# Antibody loops against the J domain of mouse DnaJ homolog subfamily C member 24

Target J domain: DWYSILGADPSANMSDLKQKYQKLILLYHPDKQSADVPAGTMEECMQKFIEIDQAWKILGNEETKKKYDLQR

Starting antibody Fv, numbered sequentially along each chain: VH: EVQLVQSGAEVKKPGSSVKVSCKASGYTFSDGDLSWVRQAPGQGLEWMGEILLVADVAYYAQKFQGRVTITADESTSTAYMELSSLRSEDTAVYYCARDLSFYYGLDYWGQGTLVTVSS VL: NFMLTQPHSVSESPGKTVTISCTRSSGSIDIASVQWYQQRPGSAPTTVIYRNTKRPSGVPDRFSGSIDSSSNSASLTISGLKTEDEADYYCQSYDLDNFATVFGGGTKLTVL

The two are predicted to dock like this:
Amino acid sequence: DWYSILGADPSANMSDLKQKYQKLILLYHPDKQSADVPAGTMEECMQKFIEIDQAWKILGNEETKKKYDLQR
Amino acid sequence: EVQLVQSGAEVKKPGSSVKVSCKASGYTFSDGDLSWVRQAPGQGLEWMGEILLVADVAYYAQKFQGRVTITADESTSTAYMELSSLRSEDTAVYYCARDLSFYYGLDYWGQGTLVTVSS
Amino acid sequence: NFMLTQPHSVSESPGKTVTISCTRSSGSIDIASVQWYQQRPGSAPTTVIYRNTKRPSGVPDRFSGSIDSSSNSASLTISGLKTEDEADYYCQSYDLDNFATVFGGGTKLTVL
């Protein structure tokens, strides 16, 4: 469920969805200023960013969100 | 190893269309997006659009809206970019590139496809 | 929509340091990641910096990226310049509101 990936209620408006997305991206980026990341941790971070980005691309566009909401 | 292999060079007349293919291998095709970027001779990189493969949804740069169509065939791990109503200024090298998210950038690029539009 | 503005060209001698700027025209540079690509003639671009400051495996540590929030810009710094660094360099970021990828205009680096 794309809403759960963003930690958002399915009734959330676009502004709230954007805020959830931005907080998730910022939360991980500032804490990763080290040049090296362990391989297992790096793979987990990549998977998480892929899922967050996919959720945003579906839910952050009104047309795509309407299609998803009708099918869920 | 991740690879993006594009179709060969094309010579087209003004007013026609071109469809360039990009076959992906070495990763799960639906895990990332594929962007299309072009570069006219002596010019910079110009983003045309991308397809979100998990949802089969394409996004286009405003400049190309209405002339470009980006699609994919998951069964062959191949994305396509079709540009219609070609003009001489569409002469460029067209690249596909993998974009895992809005955060990591375009990490693997195809070899490029030269499209020449001339009368 | 925003633009990323780079100097058209820069030049510097081998062994010296060059910095290429990338200024965002509207909205904060901090809102989305910045990547840097190197492109040699006849080749596809390759990543030298992603996520503002990170180097992919195989990119020498003399390449570094930074963000300056006060000038709303990103920078690519190349120290210990080598003749092989002569290339075109592009910054890139994302327009998260419009689901778009934005490239800077590119900078031709000449090493002489």

Every structure and outcome here is a computer prediction, and none has been confirmed by experiment.

## The heavy-chain and light-chain loops

Round 1. What happens with heavy-chain L52I and light-chain L96D?

Result: The pair scores below the starting design, which remains the parent, the design each round builds on. Neither is placed reliably on the target, so contacts cannot explain the drop.

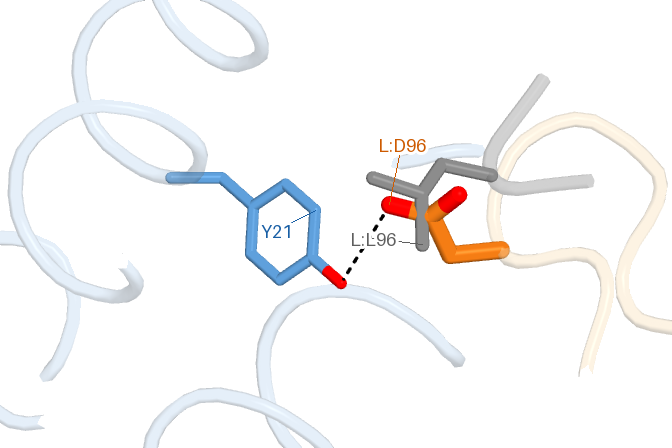
Light-chain L96D with target Y21, showing the old side chain in gray, the new in orange and the target in blue. In every panel, a dashed line is a polar contact in that particular model; the text counts only contacts that most of the models share.

Round 2. What about heavy-chain E50Y with light-chain F99T?

Result: Predicted binding is essentially unchanged, and the parent stays. One chain gains an aromatic ring and the other loses one, but the binding position remains uncertain.

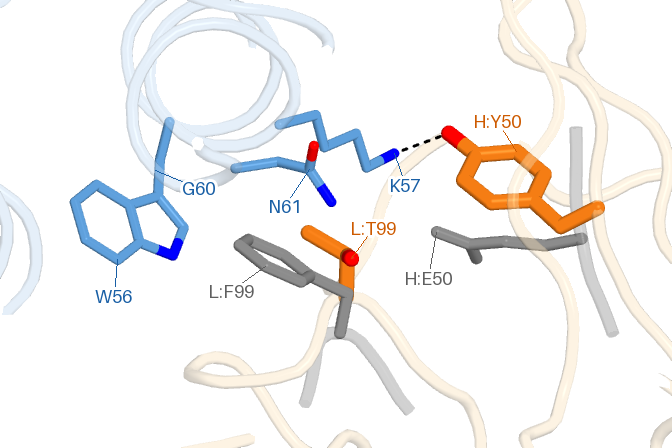
Light-chain F99T and heavy-chain E50Y with target W56, K57, G60 and N61.

Round 3. How do heavy-chain S101K and light-chain R51Q fare?

Result: They are predicted to diminish binding. A positive charge is added to one loop and removed from another, again without a dependable structure to interpret.

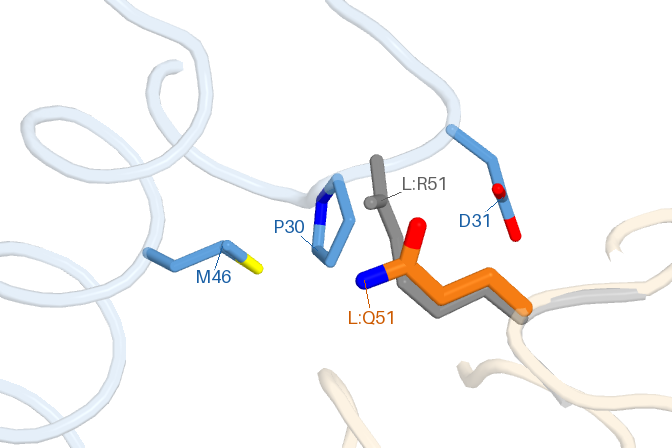
Light-chain R51Q with target P30, D31 and M46, the old binder overlaid on the new pose.

Round 4. What follows from heavy-chain F102Y and light-chain L96R?

Result: Predicted binding is far stronger, and this design becomes the parent. A defined interface appears, with heavy-chain Y102 resting against target D53 and K57. Light-chain R96 lies against target Y21 and hydrogen-bonds to it, forms a salt bridge with D53, and makes a backbone hydrogen bond to W56. Leucine cannot supply such side-chain polar bonds, which may help fix the orientation, though either mutation could carry the gain.

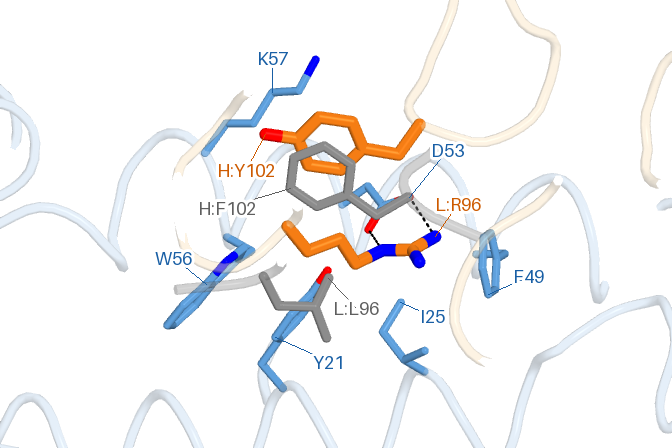
Heavy-chain F102Y and light-chain L96R with target Y21, D53, W56 and K57.

## Around target K57 and the P30 loop

Round 5. What do heavy-chain L52I and Y103I do?

Result: The design is predicted to bind worse than the parent. Heavy-chain I52 still meets target K57. Heavy-chain I103 keeps target P30 and F49 but gives up tyrosine's contact with M46 and hydrogen bond to D31, while heavy-chain Y104 leaves target I50. These losses may matter here, but the two mutations' effects cannot be separated.

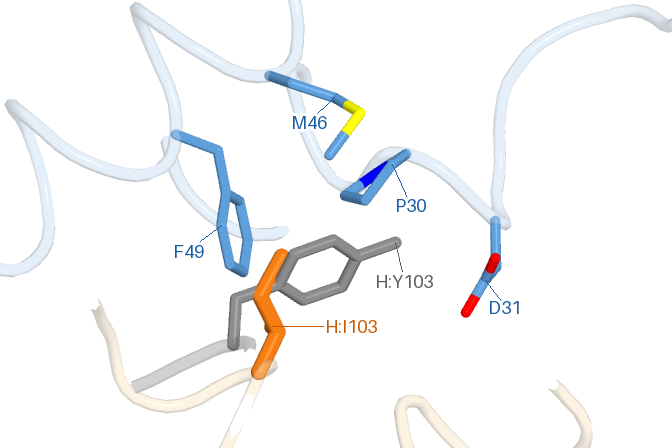
Heavy-chain Y103I with target P30, D31, M46 and F49.

Round 6. And heavy-chain E50D with L52W?

Result: This pair scores below the parent, and its placement becomes uncertain. In the parent, both residues engage target K57, heavy-chain E50 through a salt bridge and L52 through packing. A shorter acid may not reach the lysine, and tryptophan may crowd it.

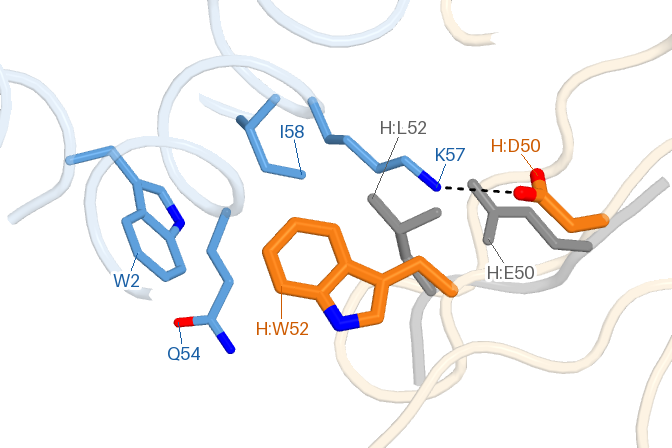
Heavy-chain E50D and L52W with target W2, Q54, K57 and I58.

Round 7. What if heavy-chain Y103I comes with heavy-chain D31K?

Result: Together they are predicted to boost binding, and both enter the parent. Heavy-chain K31 makes a backbone hydrogen bond to target Q54, which the aspartate only grazes. Heavy-chain I103 sits against target H29, P30 and F49, and its neighbours S101 and Y102 also reach F49, although light-chain R96 loses its salt bridge. Closer packing around that ring may compensate. Y103I has now accompanied both a loss and a gain, so its partner mutation appears to matter.

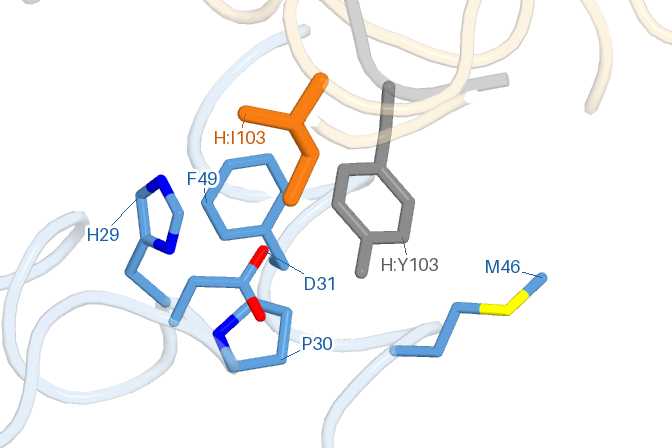
Heavy-chain Y103I with target H29, P30, D31, M46 and F49.

Round 8. Where do light-chain I31D and T53S lead?

Result: The design scores about level with the parent and is not kept. Neither original residue holds a consistent target contact, and the new aspartate only brushes target K32, probably too little to matter.

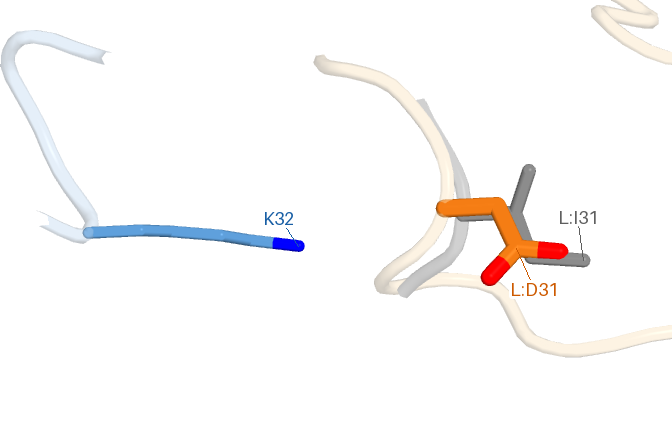
Light-chain I31D with target K32.

## CDR-H3 and the surface around target F49

Round 9. What comes of heavy-chain S101H and Y102M?

Result: Predicted binding hardly moves, so the parent stands. Histidine trades serine's contacts with target F49 and D53 for a hydrogen bond to K57. Methionine keeps target F49 but loses I25 and D53. New CDR-H2 contacts with target Q54 may offset the losses.

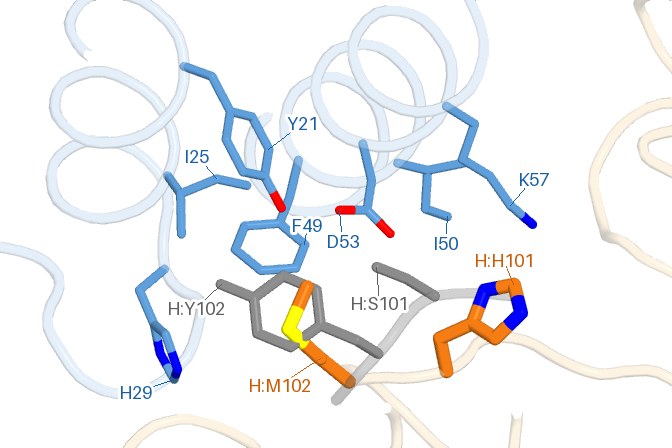
Heavy-chain S101H and Y102M with target I25, F49, D53 and K57.

Round 10. How about heavy-chain Y102F and I103D?

Result: Predicted binding is far weaker, with no reliable placement. Aspartate puts a charge where isoleucine covers nonpolar target P30 and F49, a plausible penalty. Removing the tyrosine hydroxyl from a residue beside target D53 may also contribute.

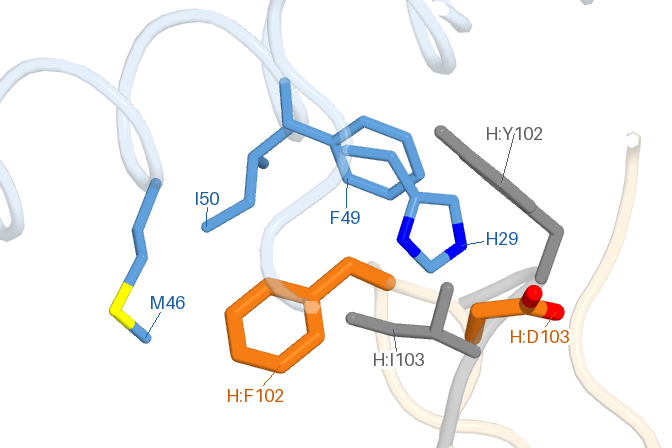
Heavy-chain Y102F and I103D with target H29, M46, F49 and I50, the old binder overlaid on the new pose.

Round 11. What is the effect of heavy-chain I103W with light-chain K54N?

Result: The design scores far below the parent. Tryptophan keeps target P30 but exchanges H29 and F49 for M42 and M46. The antibody shifts, and CDR-H2 loses contacts with target W2, I58 and T64. Light-chain position 54 only skims target D31 either way, making the bulky ring the likelier cause.

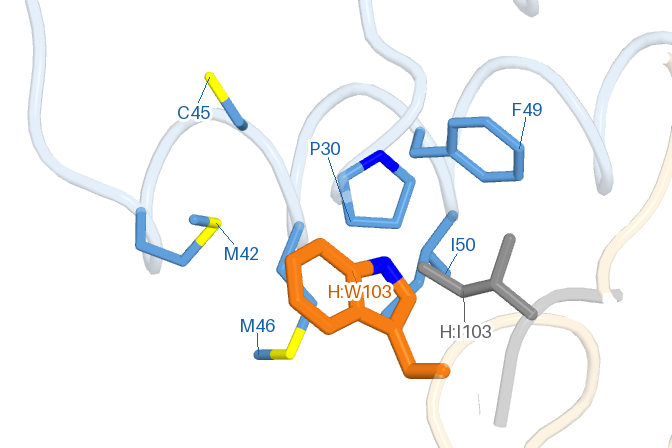
Heavy-chain I103W with target P30, M42, M46 and F49, the old binder overlaid on the new pose.

Round 12. What does heavy-chain S101H do alongside Y102W?

Result: The design is predicted to bind about as well as the parent, which stays. Both new rings touch target F49 and hydrogen-bond to D53, though the I25 contact goes. As in round 9, these positions seem tolerant of some reshaping.

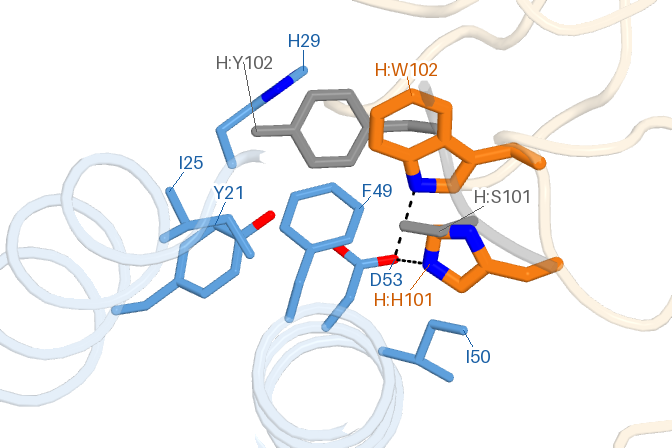
Heavy-chain S101H and Y102W with target I25, F49, I50 and D53.

## CDR-L3 and the heavy-chain contacts

Round 13. How does the design respond to heavy-chain V54I and light-chain F99E?

Result: It is predicted to bind far worse. Heavy-chain I54 preserves the contact with target W2. Light-chain F99 spans target W56, K57, G60 and N61, whereas glutamate retains only K57. A charge probably cannot replace that broad aromatic face, even beside a lysine.

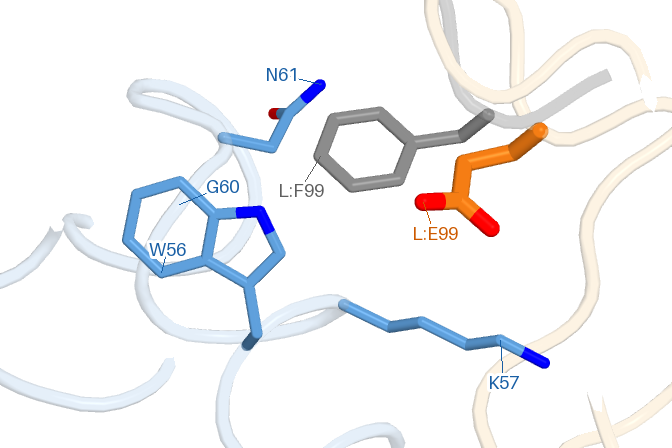
Light-chain F99E with target W56, K57, G60 and N61.

Round 14. What about heavy-chain I103Y with light-chain F99P?

Result: These mutations are predicted to diminish binding sharply. Proline holds target W56 and K57 but loses G60 and N61, while tyrosine swaps target H29 for M46. The antibody moves, breaking the salt bridge from heavy-chain D33 to target K57. Since an earlier parent accommodates this tyrosine, suspicion falls mainly on losing the phenylalanine.

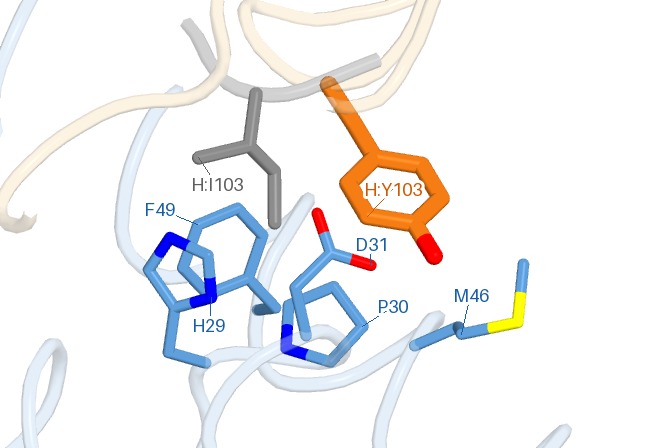
Heavy-chain I103Y with target H29, P30, M46 and F49.

Round 15. How do heavy-chain K31N and I103L compare with the parent?

Result: Predicted binding is probably weaker. Asparagine loses the backbone hydrogen bond to target Q54, and leucine keeps target P30 and F49 but misses H29. Either loss could contribute.

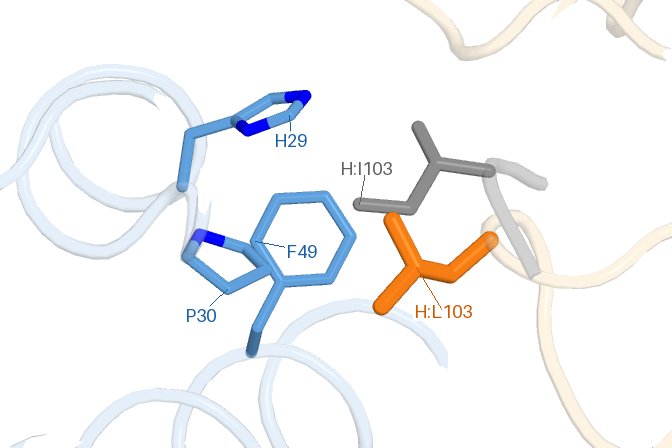
Heavy-chain I103L with target H29, P30 and F49.

## CDR-H1 and the surrounding interface

Round 16. What happens with heavy-chain G32Y and L52I?

Result: The pair scores far above the parent and is carried forward. Where glycine has no stable contact, tyrosine hydrogen-bonds to target Q47 and lies against I50, suiting a helix face that is both polar and greasy. Heavy-chain I52 touches target Q54 as well as K57. L52I also appears in two losing pairs, so tyrosine is the likelier driver, though it is not tested alone.

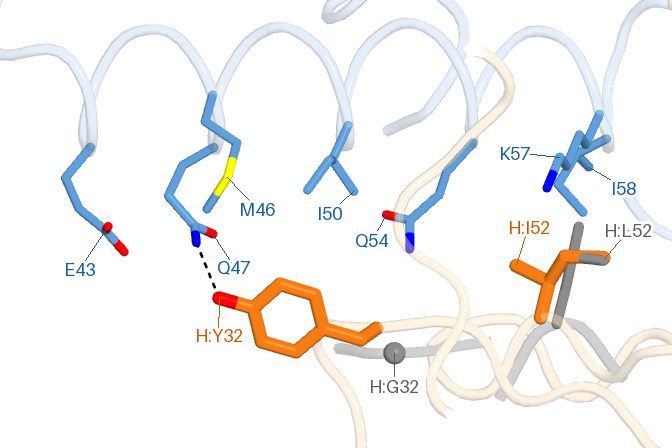
Heavy-chain G32Y and L52I with target Q47, I50, Q54 and K57.

Round 17. What follows from heavy-chain K31N and L100I?

Result: Predicted binding is much weaker. Heavy-chain I100 still meets target I50, but asparagine again loses the bond to target Q54. Heavy-chain Y32 also lets go of target Q47 and I50, and heavy-chain D33 loses its hydrogen bond to target Q54. Because the lysine's bond involves backbone, its role may be to support the loop's shape.

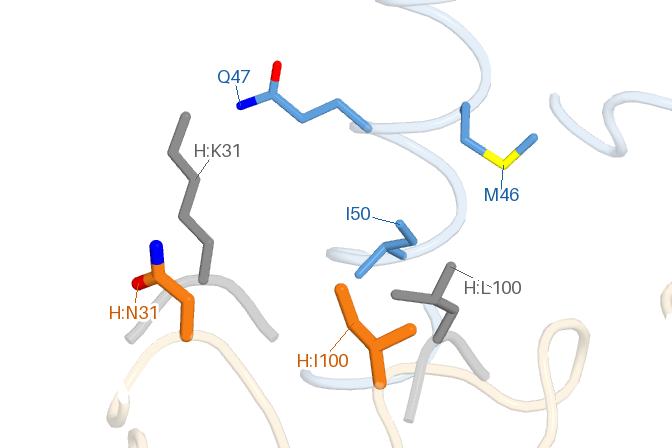
Heavy-chain K31N and L100I with target M46, Q47 and I50.

Round 18. Where do heavy-chain V54M and light-chain R51H leave the design?

Result: It scores below the parent. Methionine maintains contact with target W2. Histidine hydrogen-bonds to target D31 but lacks arginine's salt bridge there and its contact with P30, suggesting that a long, positive side chain suits this loop.

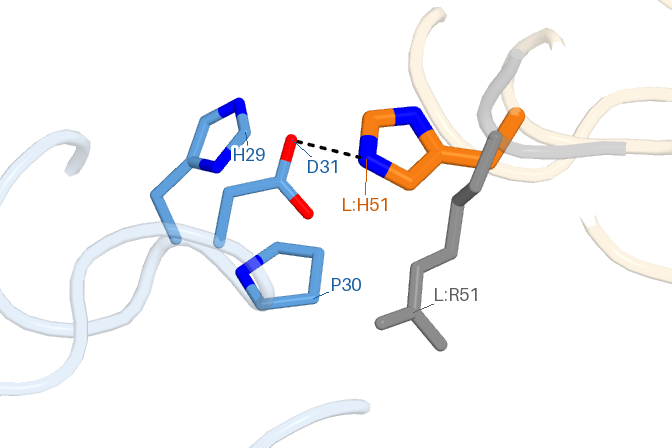
Light-chain R51H with target H29, P30 and D31.

Round 19. What do heavy-chain D33S and light-chain R96I do?

Result: They are predicted to diminish binding. Serine gives up the salt bridge to target K57 and the hydrogen bond to Q54, while isoleucine cannot make arginine's bond to target Y21. Both remove polar links, and either may be responsible.

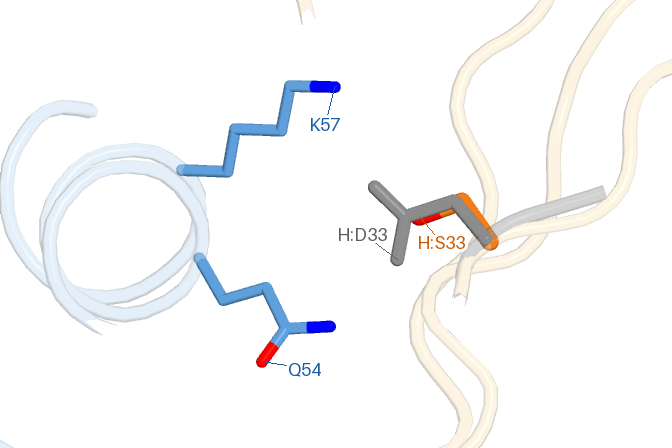
Heavy-chain D33S with target Q54 and K57.

## The whole interface

The best design comes from round 16 and is predicted to bind far better than the start. It carries heavy-chain D31K, G32Y, L52I, F102Y and Y103I, plus light-chain L96R.

Its sequence: VH: EVQLVQSGAEVKKPGSSVKVSCKASGYTFSKYDLSWVRQAPGQGLEWMGEIILVADVAYYAQKFQGRVTITADESTSTAYMELSSLRSEDTAVYYCARDLSYIYGLDYWGQGTLVTVSS VL: NFMLTQPHSVSESPGKTVTISCTRSSGSIDIASVQWYQQRPGSAPTTVIYRNTKRPSGVPDRFSGSIDSSSNSASLTISGLKTEDEADYYCQSYDRDNFATVFGGGTKLTVL

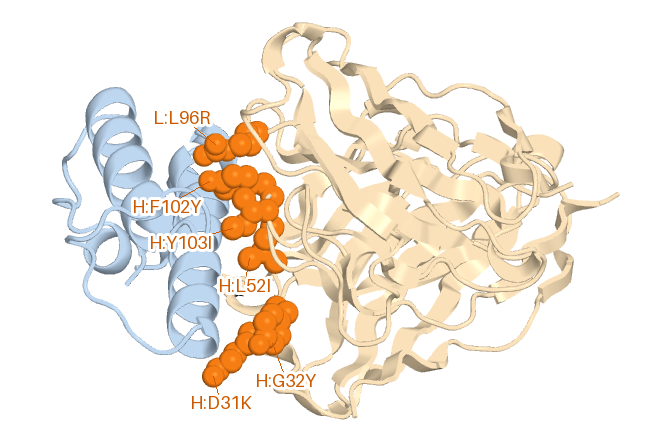
The final complex, with the target pale blue, the binder pale orange and side chains that differ from the start as orange spheres.

What does this target want? With the caveat that mutations come in pairs, the predictions favor covering target F49 and its surroundings with CDR-H3, using isoleucine at heavy-chain 103 and a sizeable residue such as tyrosine at 102. Along target Q47, I50 and Q54, they favor heavy-chain K31 and Y32. Target K57 is best met by the acids at heavy-chain 33 and 50, with nonpolar packing from heavy-chain I52 and the ring of light-chain F99. Arginines at light-chain 51 and 96 suit target D31 and Y21, respectively.

The predictions disfavor designs with aspartate or tryptophan at heavy-chain 103, asparagine at heavy-chain 31, no ring at light-chain 99, or shortened or missing acids around target K57.